# Side-chain changes in a minibinder against a Xenopus esterase

The target is 1-alkyl-2-acetylglycerophosphocholine esterase from Xenopus laevis: MGGSSRSVIWIVGDSYIARAHQRLQIYPPGTLLSFLPTQVVIQWFGVGGMRWEQVLLKFAAQMRIAMPPDILVVHCGGNDLGRVSQRELIRVMRCDLERIMQLAPNVKIVFSEMVSRIHWRFVNTWEAIERSRKVINKQSAGIVRKMGGFNVRHKYVVTGDPGYYLKDGVHLSQVGLDIFVLGLQDGIERVLGECVGGARPA

The starting design is an 86-residue minibinder: MSESSSESERELMKEIYRILLRALADPSKSIDEALDEIKRKAFEAVEEGKIDVEIAEELADWARDMAKALKKNPRLQRLLRRYLRR

Predicted structure:
Amino acid sequence: MGGSSRSVIWIVGDSYIARAHQRLQIYPPGTLLSFLPTQVVIQWFGVGGMRWEQVLLKFAAQMRIAMPPDILVVHCGGNDLGRVSQRELIRVMRCDLERIMQLAPNVKIVFSEMVSRIHWRFVNTWEAIERSRKVINKQSAGIVRKMGGFNVRHKYVVTGDPGYYLKDGVHLSQVGLDIFVLGLQDGIERVLGECVGGARPA
Amino acid sequence: MSESSSESERELMKEIYRILLRALADPSKSIDEALDEIKRKAFEAVEEGKIDVEIAEELADWARDMAKALKKNPRLQRLLRRYLRR
């Protein structure tokens, strides 16, 4: 049992992360996701409208002023659907995730899968974007798992349930945010159970 | 909203979760009665000047949807019980 050994967690993402963080300032389970303050430090980097290209930029910028985290949670890509081809988005996600592992070889990445939306901006049809979302989620989850990370599928956020969304059909309601937060907490909890094992191979 | 008002909202939300979780844990208790109790407590907080009426209305609506979600989600119930023990 080392000295002060709190796990350091960075949560990077788009408006889903930003709005979850804002809500958690006031409401359960709080910004530590009900983890003990002696167990974790959680830093939140939510940016409304974040596109995937900003994920590596945010990570690298934080790396200039801090030690790498033990866990990096990423929720991003939804603002790229319909703007970037599926093939290109998968390619960029792979490259950026590999670069993060180069910068921080011991980080465990938790990929928080893009949540279904009632309304997709910049789309030909809703069905095409939903198929793309599922494929990209599957491919990115596979990439992250090969790196020793984890994926969060958000199975409790039911597609098409209007009670979980605001009227814009894009952003989660307060209930939807609370359920989304459960997914993040569950993913972090699973990875925390694995962090006791030591360093990853180079 | 002041720090005191934010703390009032937080404490009210904890009480709301306790009411919901107790009703869900006891099959003899009515969820509808729990929601009525939550609504009454939210508007009592308005009368006491602790929150404004828009927040109370949002909490009542939230509680109805959250009760459905909690019923389907034992992990969320467990997470919230851990939080409330603090």
């Amino acid at each position: 049992m080392g000295g002060s050994s709190r796990s350091v967690i960075w949560i990077v993402g788009d408006s889903y992360i930003a709005r979850a963080h804002q809500r958690l300032q006031i409401y359960p389970p709080g910004t530590l996701l009900s983890f003990l303050p002696t167990q974790v430090v959680i830093q939140w980097f939510g940016v409304g409208g974040m596109r995937w290209e900003q994920v590596l930029l945010k990570f690298a910028a934080q790396m200039r002023i801090a030690m790498p985290p033990d866990i990096l949670v990423v929720h991003c890509g939804g603002n790229d659907l319909g703007r970037v081809s599926q093939r290109e988005l998968i390619r960029v996600m792979r490259c950026d995730l590999e670069r993060i592992m180069q910068l921080a070889p011991n980080v465990k990445i938790v990929f928080s899968e893009m949540v279904s939306r009632i309304h997709w901006r910049f789309v030909n049809t809703w069905e095409a974007i939903e198929r793309s979302r599922k494929v990209i989620n599957k491919q990115s989850a596979g990439i992250v798992r090969k790196m020793g990370g984890f994926n969060v599928r958000h199975k409790y956020v039911v597609t098409g349930d209007p009670g979980y969304y605001l009227k814009d059909g894009v952003h989660l309601s307060q209930v939807g945010l609370d359920i989304f937060v459960l997914g993040l907490q569950d993913g972090i909890e699973r990875v925390l159970g694995e962090c006791v094992g030591g360093a990853r191979p180079a | 909203m002041s720090e005191s008002s934010s703390e009032s909202e937080r404490e009210l939300m904890k009480e709301i979760y306790r009411i919901l979780l107790r009703a869900l844990a006891d099959p003899s208790k009515s969820i509808d009665e729990a929601l009525d109790e939550i609504k009454r407590k939210a508007f009592e907080a308005v009368e006491e000047g602790k929150i404004d009426v828009e927040i109370a209305e949002e909490l009542a609506d939230w509680a109805r949807d959250m009760a459905k979600a909690l019923k389907k989600n034992p992990r969320l119930q467990r997470l919230l019980r851990r939080y409330l023990r603090r």

The site combines the target's Tyr27–Pro28–Pro29 loop with a helical surface, where hydrophobic Val175, Ile179 and Leu182 lie beside acidic Asp178, Asp186 and Glu189. Initially, binder helix 1 meets the loop, helix 3 covers Val175, and helix 4 lies across Leu182.

All structures and effects on binding here are computational estimates, not measurements. Each trial makes substitutions in the template, the best binder so far, and is compared with it.

## Met66Asn

Met66Asn reduces predicted binding. In helix 3, the methionine rests against target Val175 and Asp178. A short polar amide probably covers the valine poorly, but the variant cannot be placed reliably on the target, so its contacts are unknown.

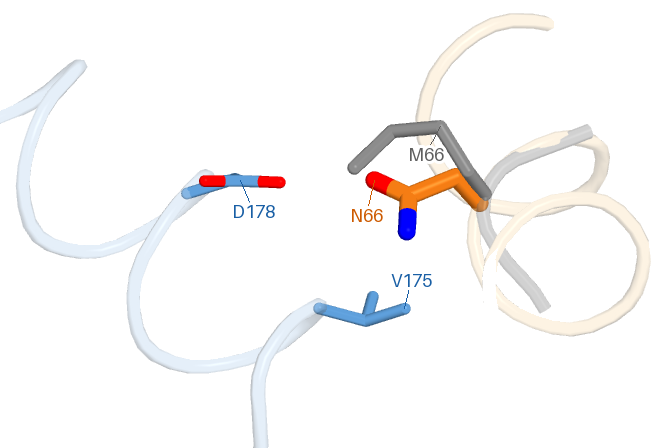
Met66Asn, overlaid on the earlier pose near target Val175 and Asp178, with the old side chain gray, the new one orange and target residues blue. Only one of the repeated predictions is pictured each time, with dashes for its possible hydrogen bonds; some don't hold up in repeat predictions, and the text doesn't count them.

## Leu79Ile

With Leu79Ile, predicted affinity rises sharply. The helix 4 leucine contacts target Leu182; isoleucine keeps that contact and adds Gln185 and Asp186. Branching nearer the backbone may fit this surface better while preserving hydrophobic character. This variant becomes the template.

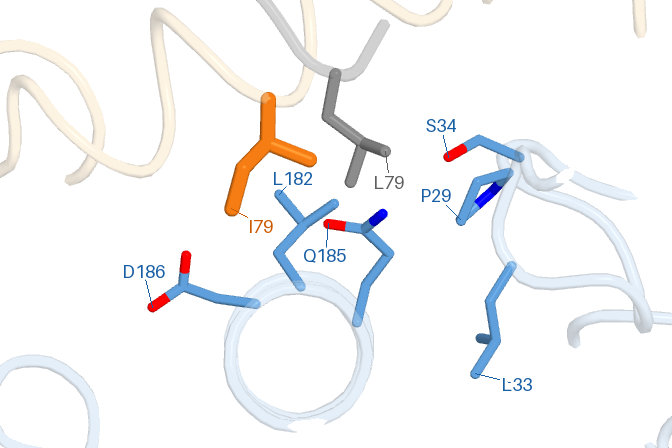
Leu79Ile amid target Pro29, Leu33, Ser34, Leu182, Gln185 and Asp186.

## Tyr17Asn

Tyr17Asn is predicted to be strongly deleterious. The helix 1 tyrosine lies against target Pro28, which asparagine only grazes. Aromatic rings make good partners for proline, so losing this pairing plausibly matters. Other contacts shift too, including loss of binder Arg75's salt bridge to target Asp186.

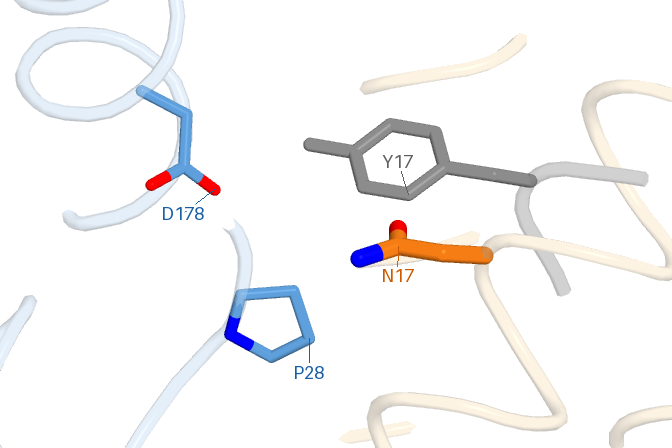
Tyr17Asn near target Pro28 and Asp178.

## Asn73Glu/Ile79Gln

Predicted binding is weaker with Asn73Glu/Ile79Gln. Binder loop position 73 still contacts target Tyr156, but Gln79 only skims target Leu182 and Asp186, which isoleucine covered. Placing an amide beside leucine is a plausible cost, although the two substitutions cannot be separated.

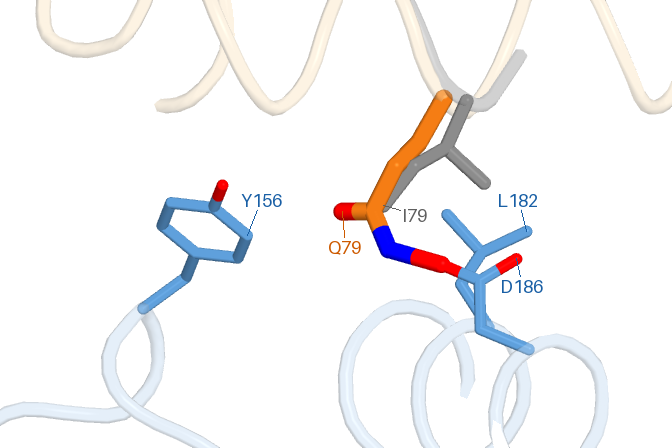
Ile79Gln, with the old binder overlaid on the new pose, near target Tyr156, Leu182 and Asp186.

## Glu9Asp

Glu9Asp greatly reduces predicted binding. Glutamate in helix 1 lies along target Tyr27, whereas aspartate merely brushes target Ile26. The charge is the same, suggesting that the missing methylene is needed to reach the ring.

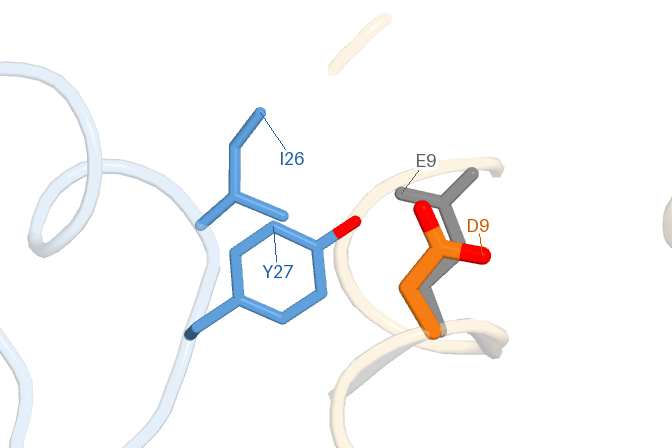
Glu9Asp beside target Ile26 and Tyr27.

## Glu9His

Predicted affinity falls with Glu9His. Histidine settles against target Ile26 in place of Tyr27. As with aspartate, the tyrosine contact disappears, and touching its neighbor apparently does not compensate.

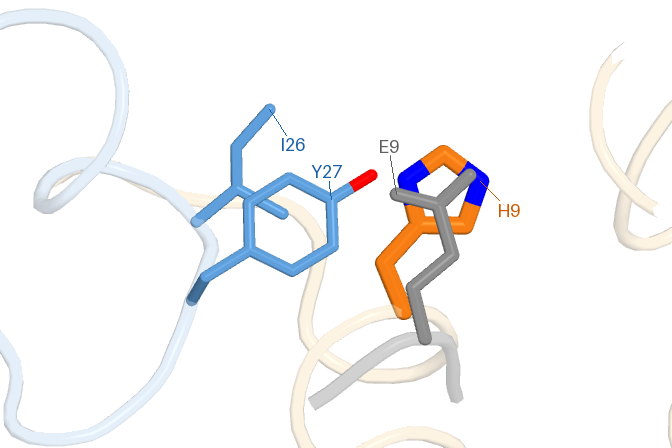
Glu9His beside target Ile26 and Tyr27.

## Leu80Tyr

Leu80Tyr makes predicted binding much weaker. The helix 4 leucine meets target Leu182, while tyrosine contacts Pro28 and Pro29 instead. Binder Ile79 also loses target Asp186, so the bulky ring may disturb how the helix sits.

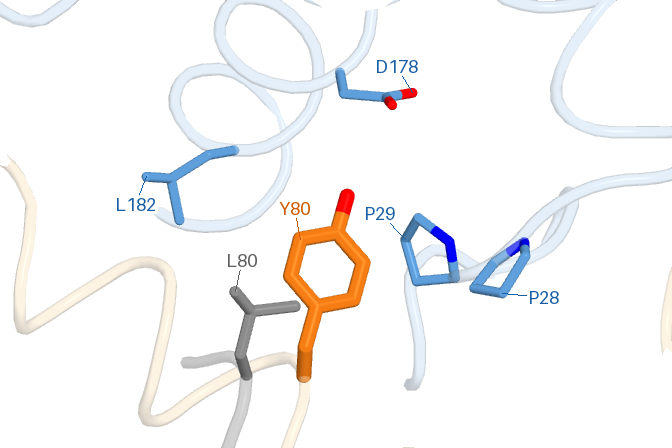
Leu80Tyr among target Pro28, Pro29, Asp178 and Leu182.

## Arg10Leu

Arg10Leu is predicted to be deleterious. In helix 1, arginine hydrogen-bonds to the backbone of target Gln25 and Ile26 and touches Pro28. Leucine, whose side chain cannot hydrogen-bond, keeps only Pro28, and binder Ile79 loses target Asp186. Either loss could contribute.

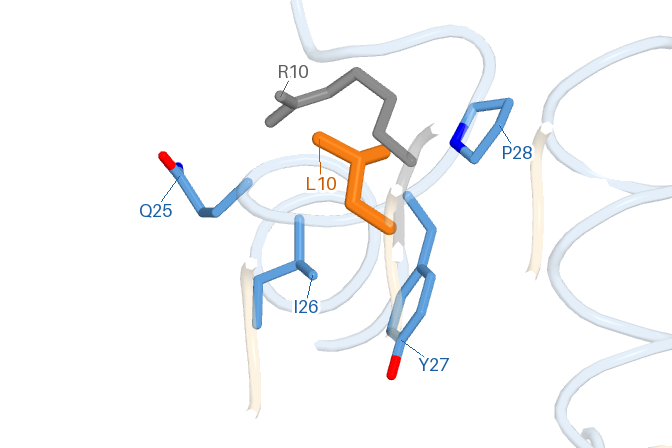
Arg10Leu near target Gln25, Ile26, Tyr27 and Pro28.

## Trp62Val/Arg75Gly

Trp62Val/Arg75Gly lowers predicted affinity. The helix 3 tryptophan covers target Gln174 and Val175 and hydrogen-bonds to Asp178; valine scarcely reaches the surface. Glycine in helix 4 removes the salt bridge to target Asp186. Either truncation could be responsible, and new salt bridges elsewhere do not offset the loss.

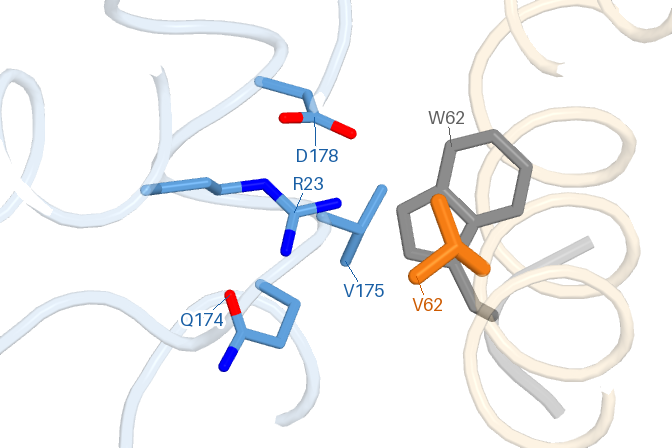
Trp62Val near target Arg23, Gln174, Val175 and Asp178.

## Lys72Leu/Arg86Lys

Predicted binding is reduced by Lys72Leu/Arg86Lys. In helix 3, Leu72 turns a marginal contact with target Tyr156 into a close one, with a backbone hydrogen bond. Binder position 86 stays peripheral, brushing target Phe35 instead of Ser34 and Leu36. These contacts do not explain the decline.

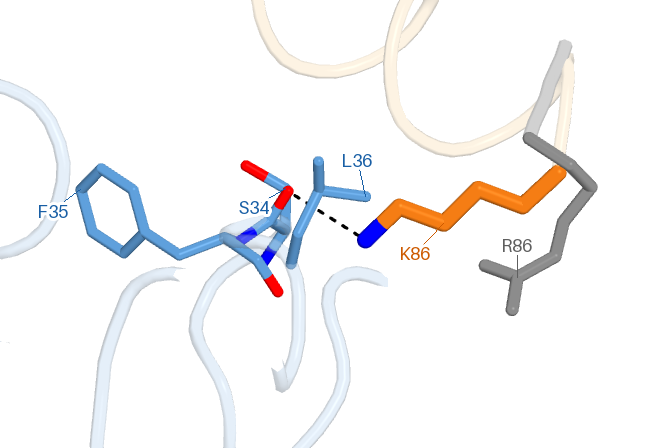
Arg86Lys, with the old binder overlaid on the new pose, near target Ser34, Phe35 and Leu36.

## Ala69Ile

Ala69Ile weakens predicted binding. Isoleucine in helix 3 keeps alanine's contact with target Ile179 and adds Tyr164, but binder Arg10 loses its hydrogen bond to target Ile26. The extra bulk may nudge the binder out of position.

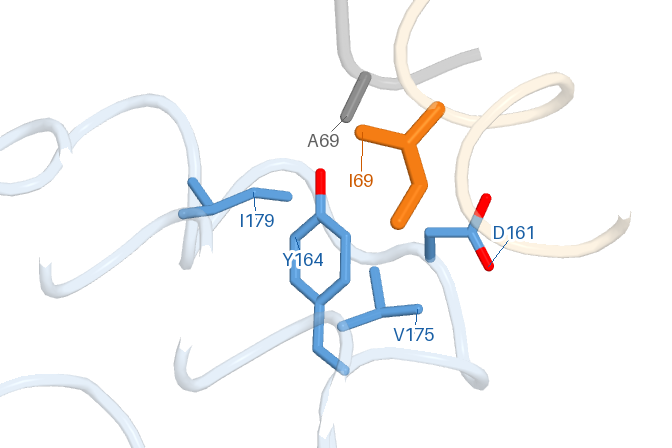
Ala69Ile among target Asp161, Tyr164, Val175 and Ile179.

## Glu9Gln/Leu80Met

With Glu9Gln/Leu80Met, predicted affinity falls. Met80 preserves the contact with target Leu182, while Gln9 trades target Tyr27 for Ile26. Binder Asp65 and Ala69 also lose target Val175 and Ile179, respectively. The Tyr27 loss echoes the earlier position 9 variants, though methionine may share responsibility.

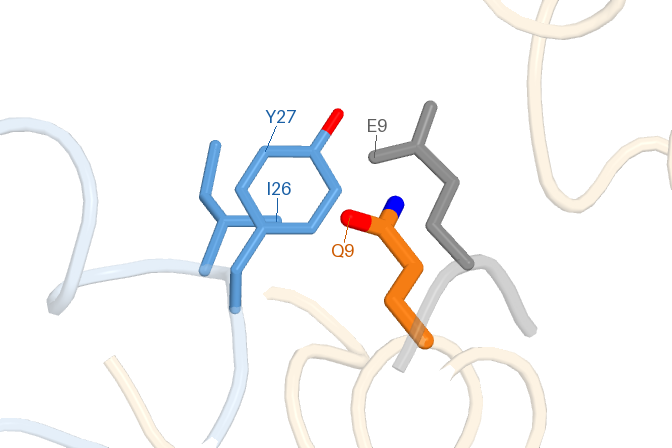
Glu9Gln beside target Ile26 and Tyr27.

## Asn73His

Asn73His improves predicted binding. Both loop residues contact target Tyr156, but an imidazole may offer the aromatic ring a broader partner. Binder Arg82 also gains a salt bridge to target Asp186 and contact with Glu189, while binder Leu80 leaves target Leu182, so the benefit may be partly indirect. His73 joins Ile79 in the template.

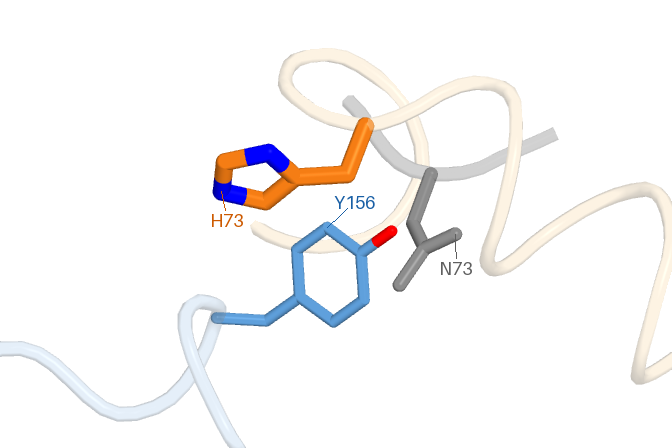
Asn73His beside target Tyr156.

## Met13Leu

Predicted binding is far weaker with Met13Leu. Both side chains meet target Tyr27 and Pro28 from helix 1, so the local contacts offer no explanation. Farther away, binder Leu76, Arg82 and Arg86 lose contacts with target Ile179, Asp186 and Ser34, respectively, suggesting a shift in the pose.

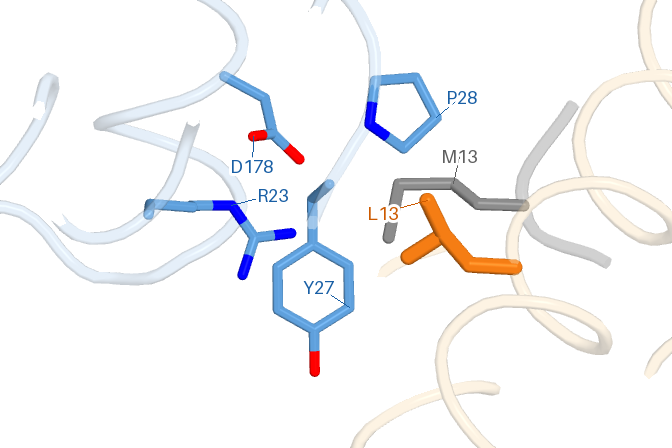
Met13Leu near target Arg23, Tyr27, Pro28 and Asp178.

## Ser6Glu/Trp62Tyr

Ser6Glu/Trp62Tyr is predicted to be deleterious. Glu6 in helix 1 makes fuller contact with target Ile26 than serine does. Tyr62 retains tryptophan's contacts with target Gln174 and Val175 and its hydrogen bond to Asp178, and binder Tyr17 gains a hydrogen bond to Asp178. The contacts leave this result unexplained.

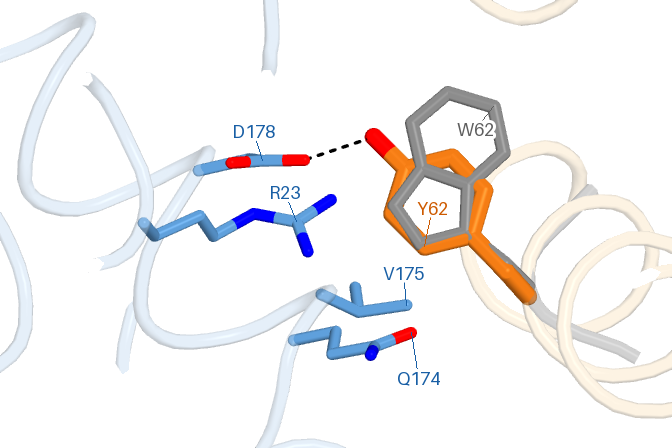
Trp62Tyr near target Arg23, Gln174, Val175 and Asp178.

## Arg10Ser/Tyr83Met

Predicted affinity rises with Arg10Ser/Tyr83Met. Serine gives up the hydrogen bond to target Ile26's backbone, showing that bond to be dispensable in this combination. In helix 4, Met83 keeps target Pro29 and Ser34 but exchanges Pro28 for Leu182. Its flexible nonpolar chain may bridge the target's loop and helix well, though neither substitution is tested alone. Both enter the template.

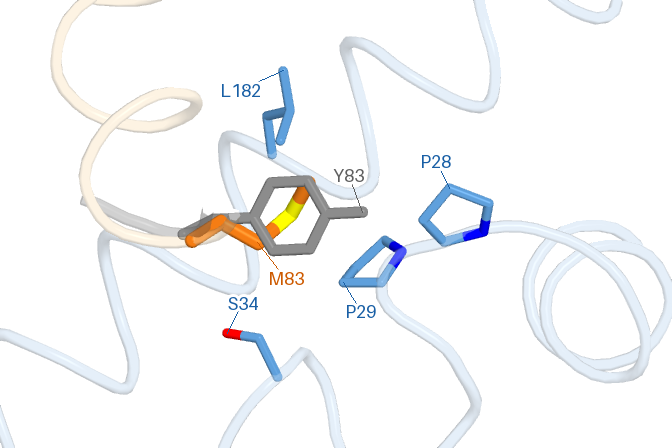
Tyr83Met among target Pro28, Pro29, Ser34 and Leu182.

## Met13Leu with Ser10 and Met83 present

On this template, Met13Leu leaves predicted binding essentially unchanged. Leucine again keeps target Tyr27 and Pro28, while binder Tyr17 loses Pro28. The helix 4 losses seen earlier do not recur, suggesting that leucine's effect depends on the surrounding binder residues. Met13 is retained.

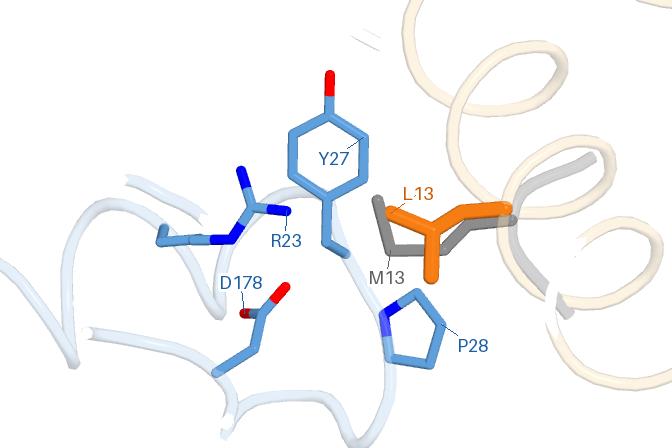
Met13Leu on the updated template, near target Arg23, Tyr27, Pro28 and Asp178.

## The resulting design

The best design carries Arg10Ser/Asn73His/Leu79Ile/Tyr83Met: MSESSSESESELMKEIYRILLRALADPSKSIDEALDEIKRKAFEAVEEGKIDVEIAEELADWARDMAKALKKHPRLQRILRRMLRR

Its predicted binding is much stronger than the starting design's, and its interface is modelled with confidence.

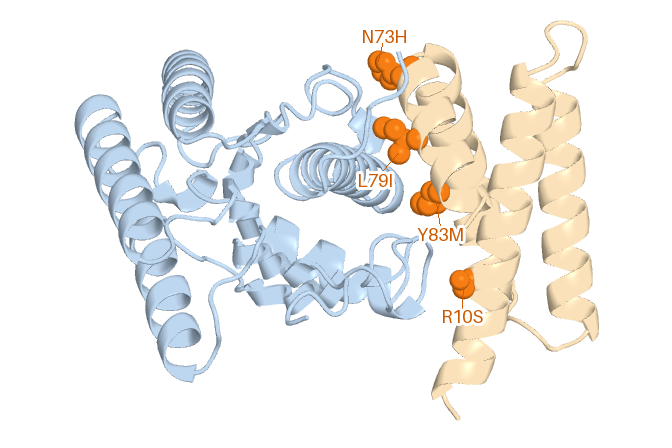
The final complex, with the target pale blue, the binder pale orange and side chains that differ from the start as orange spheres.

## What this target wants

Along the target's hydrophobic stretch from Val175 to Leu182, the predictions favor well-fitted nonpolar binder residues: Met66, a small Ala69, Leu76 and especially Ile79. Met83 links this stretch to the target's loop, and Trp62 combines coverage of target Val175 with a hydrogen bond to Asp178.

At the target's Tyr27 and Pro28, they favor the reach of binder Glu9, an aromatic ring at 17 and methionine at 13, where leucine is tolerated in only one of the templates tried. Binder His73 suits target Tyr156. Around the rim, binder Lys72, Arg75, Arg82 and Arg86 complement target Asp161, Asp186 and Glu189 in the final model, although their individual contributions are untested.

The predictions argue against short polar residues at binder positions 17 and 66, added bulk at 69 and 80, and replacements at 9 that abandon target Tyr27. Extra contacts alone do not ensure stronger predicted binding; the fit of the whole interface appears to matter more.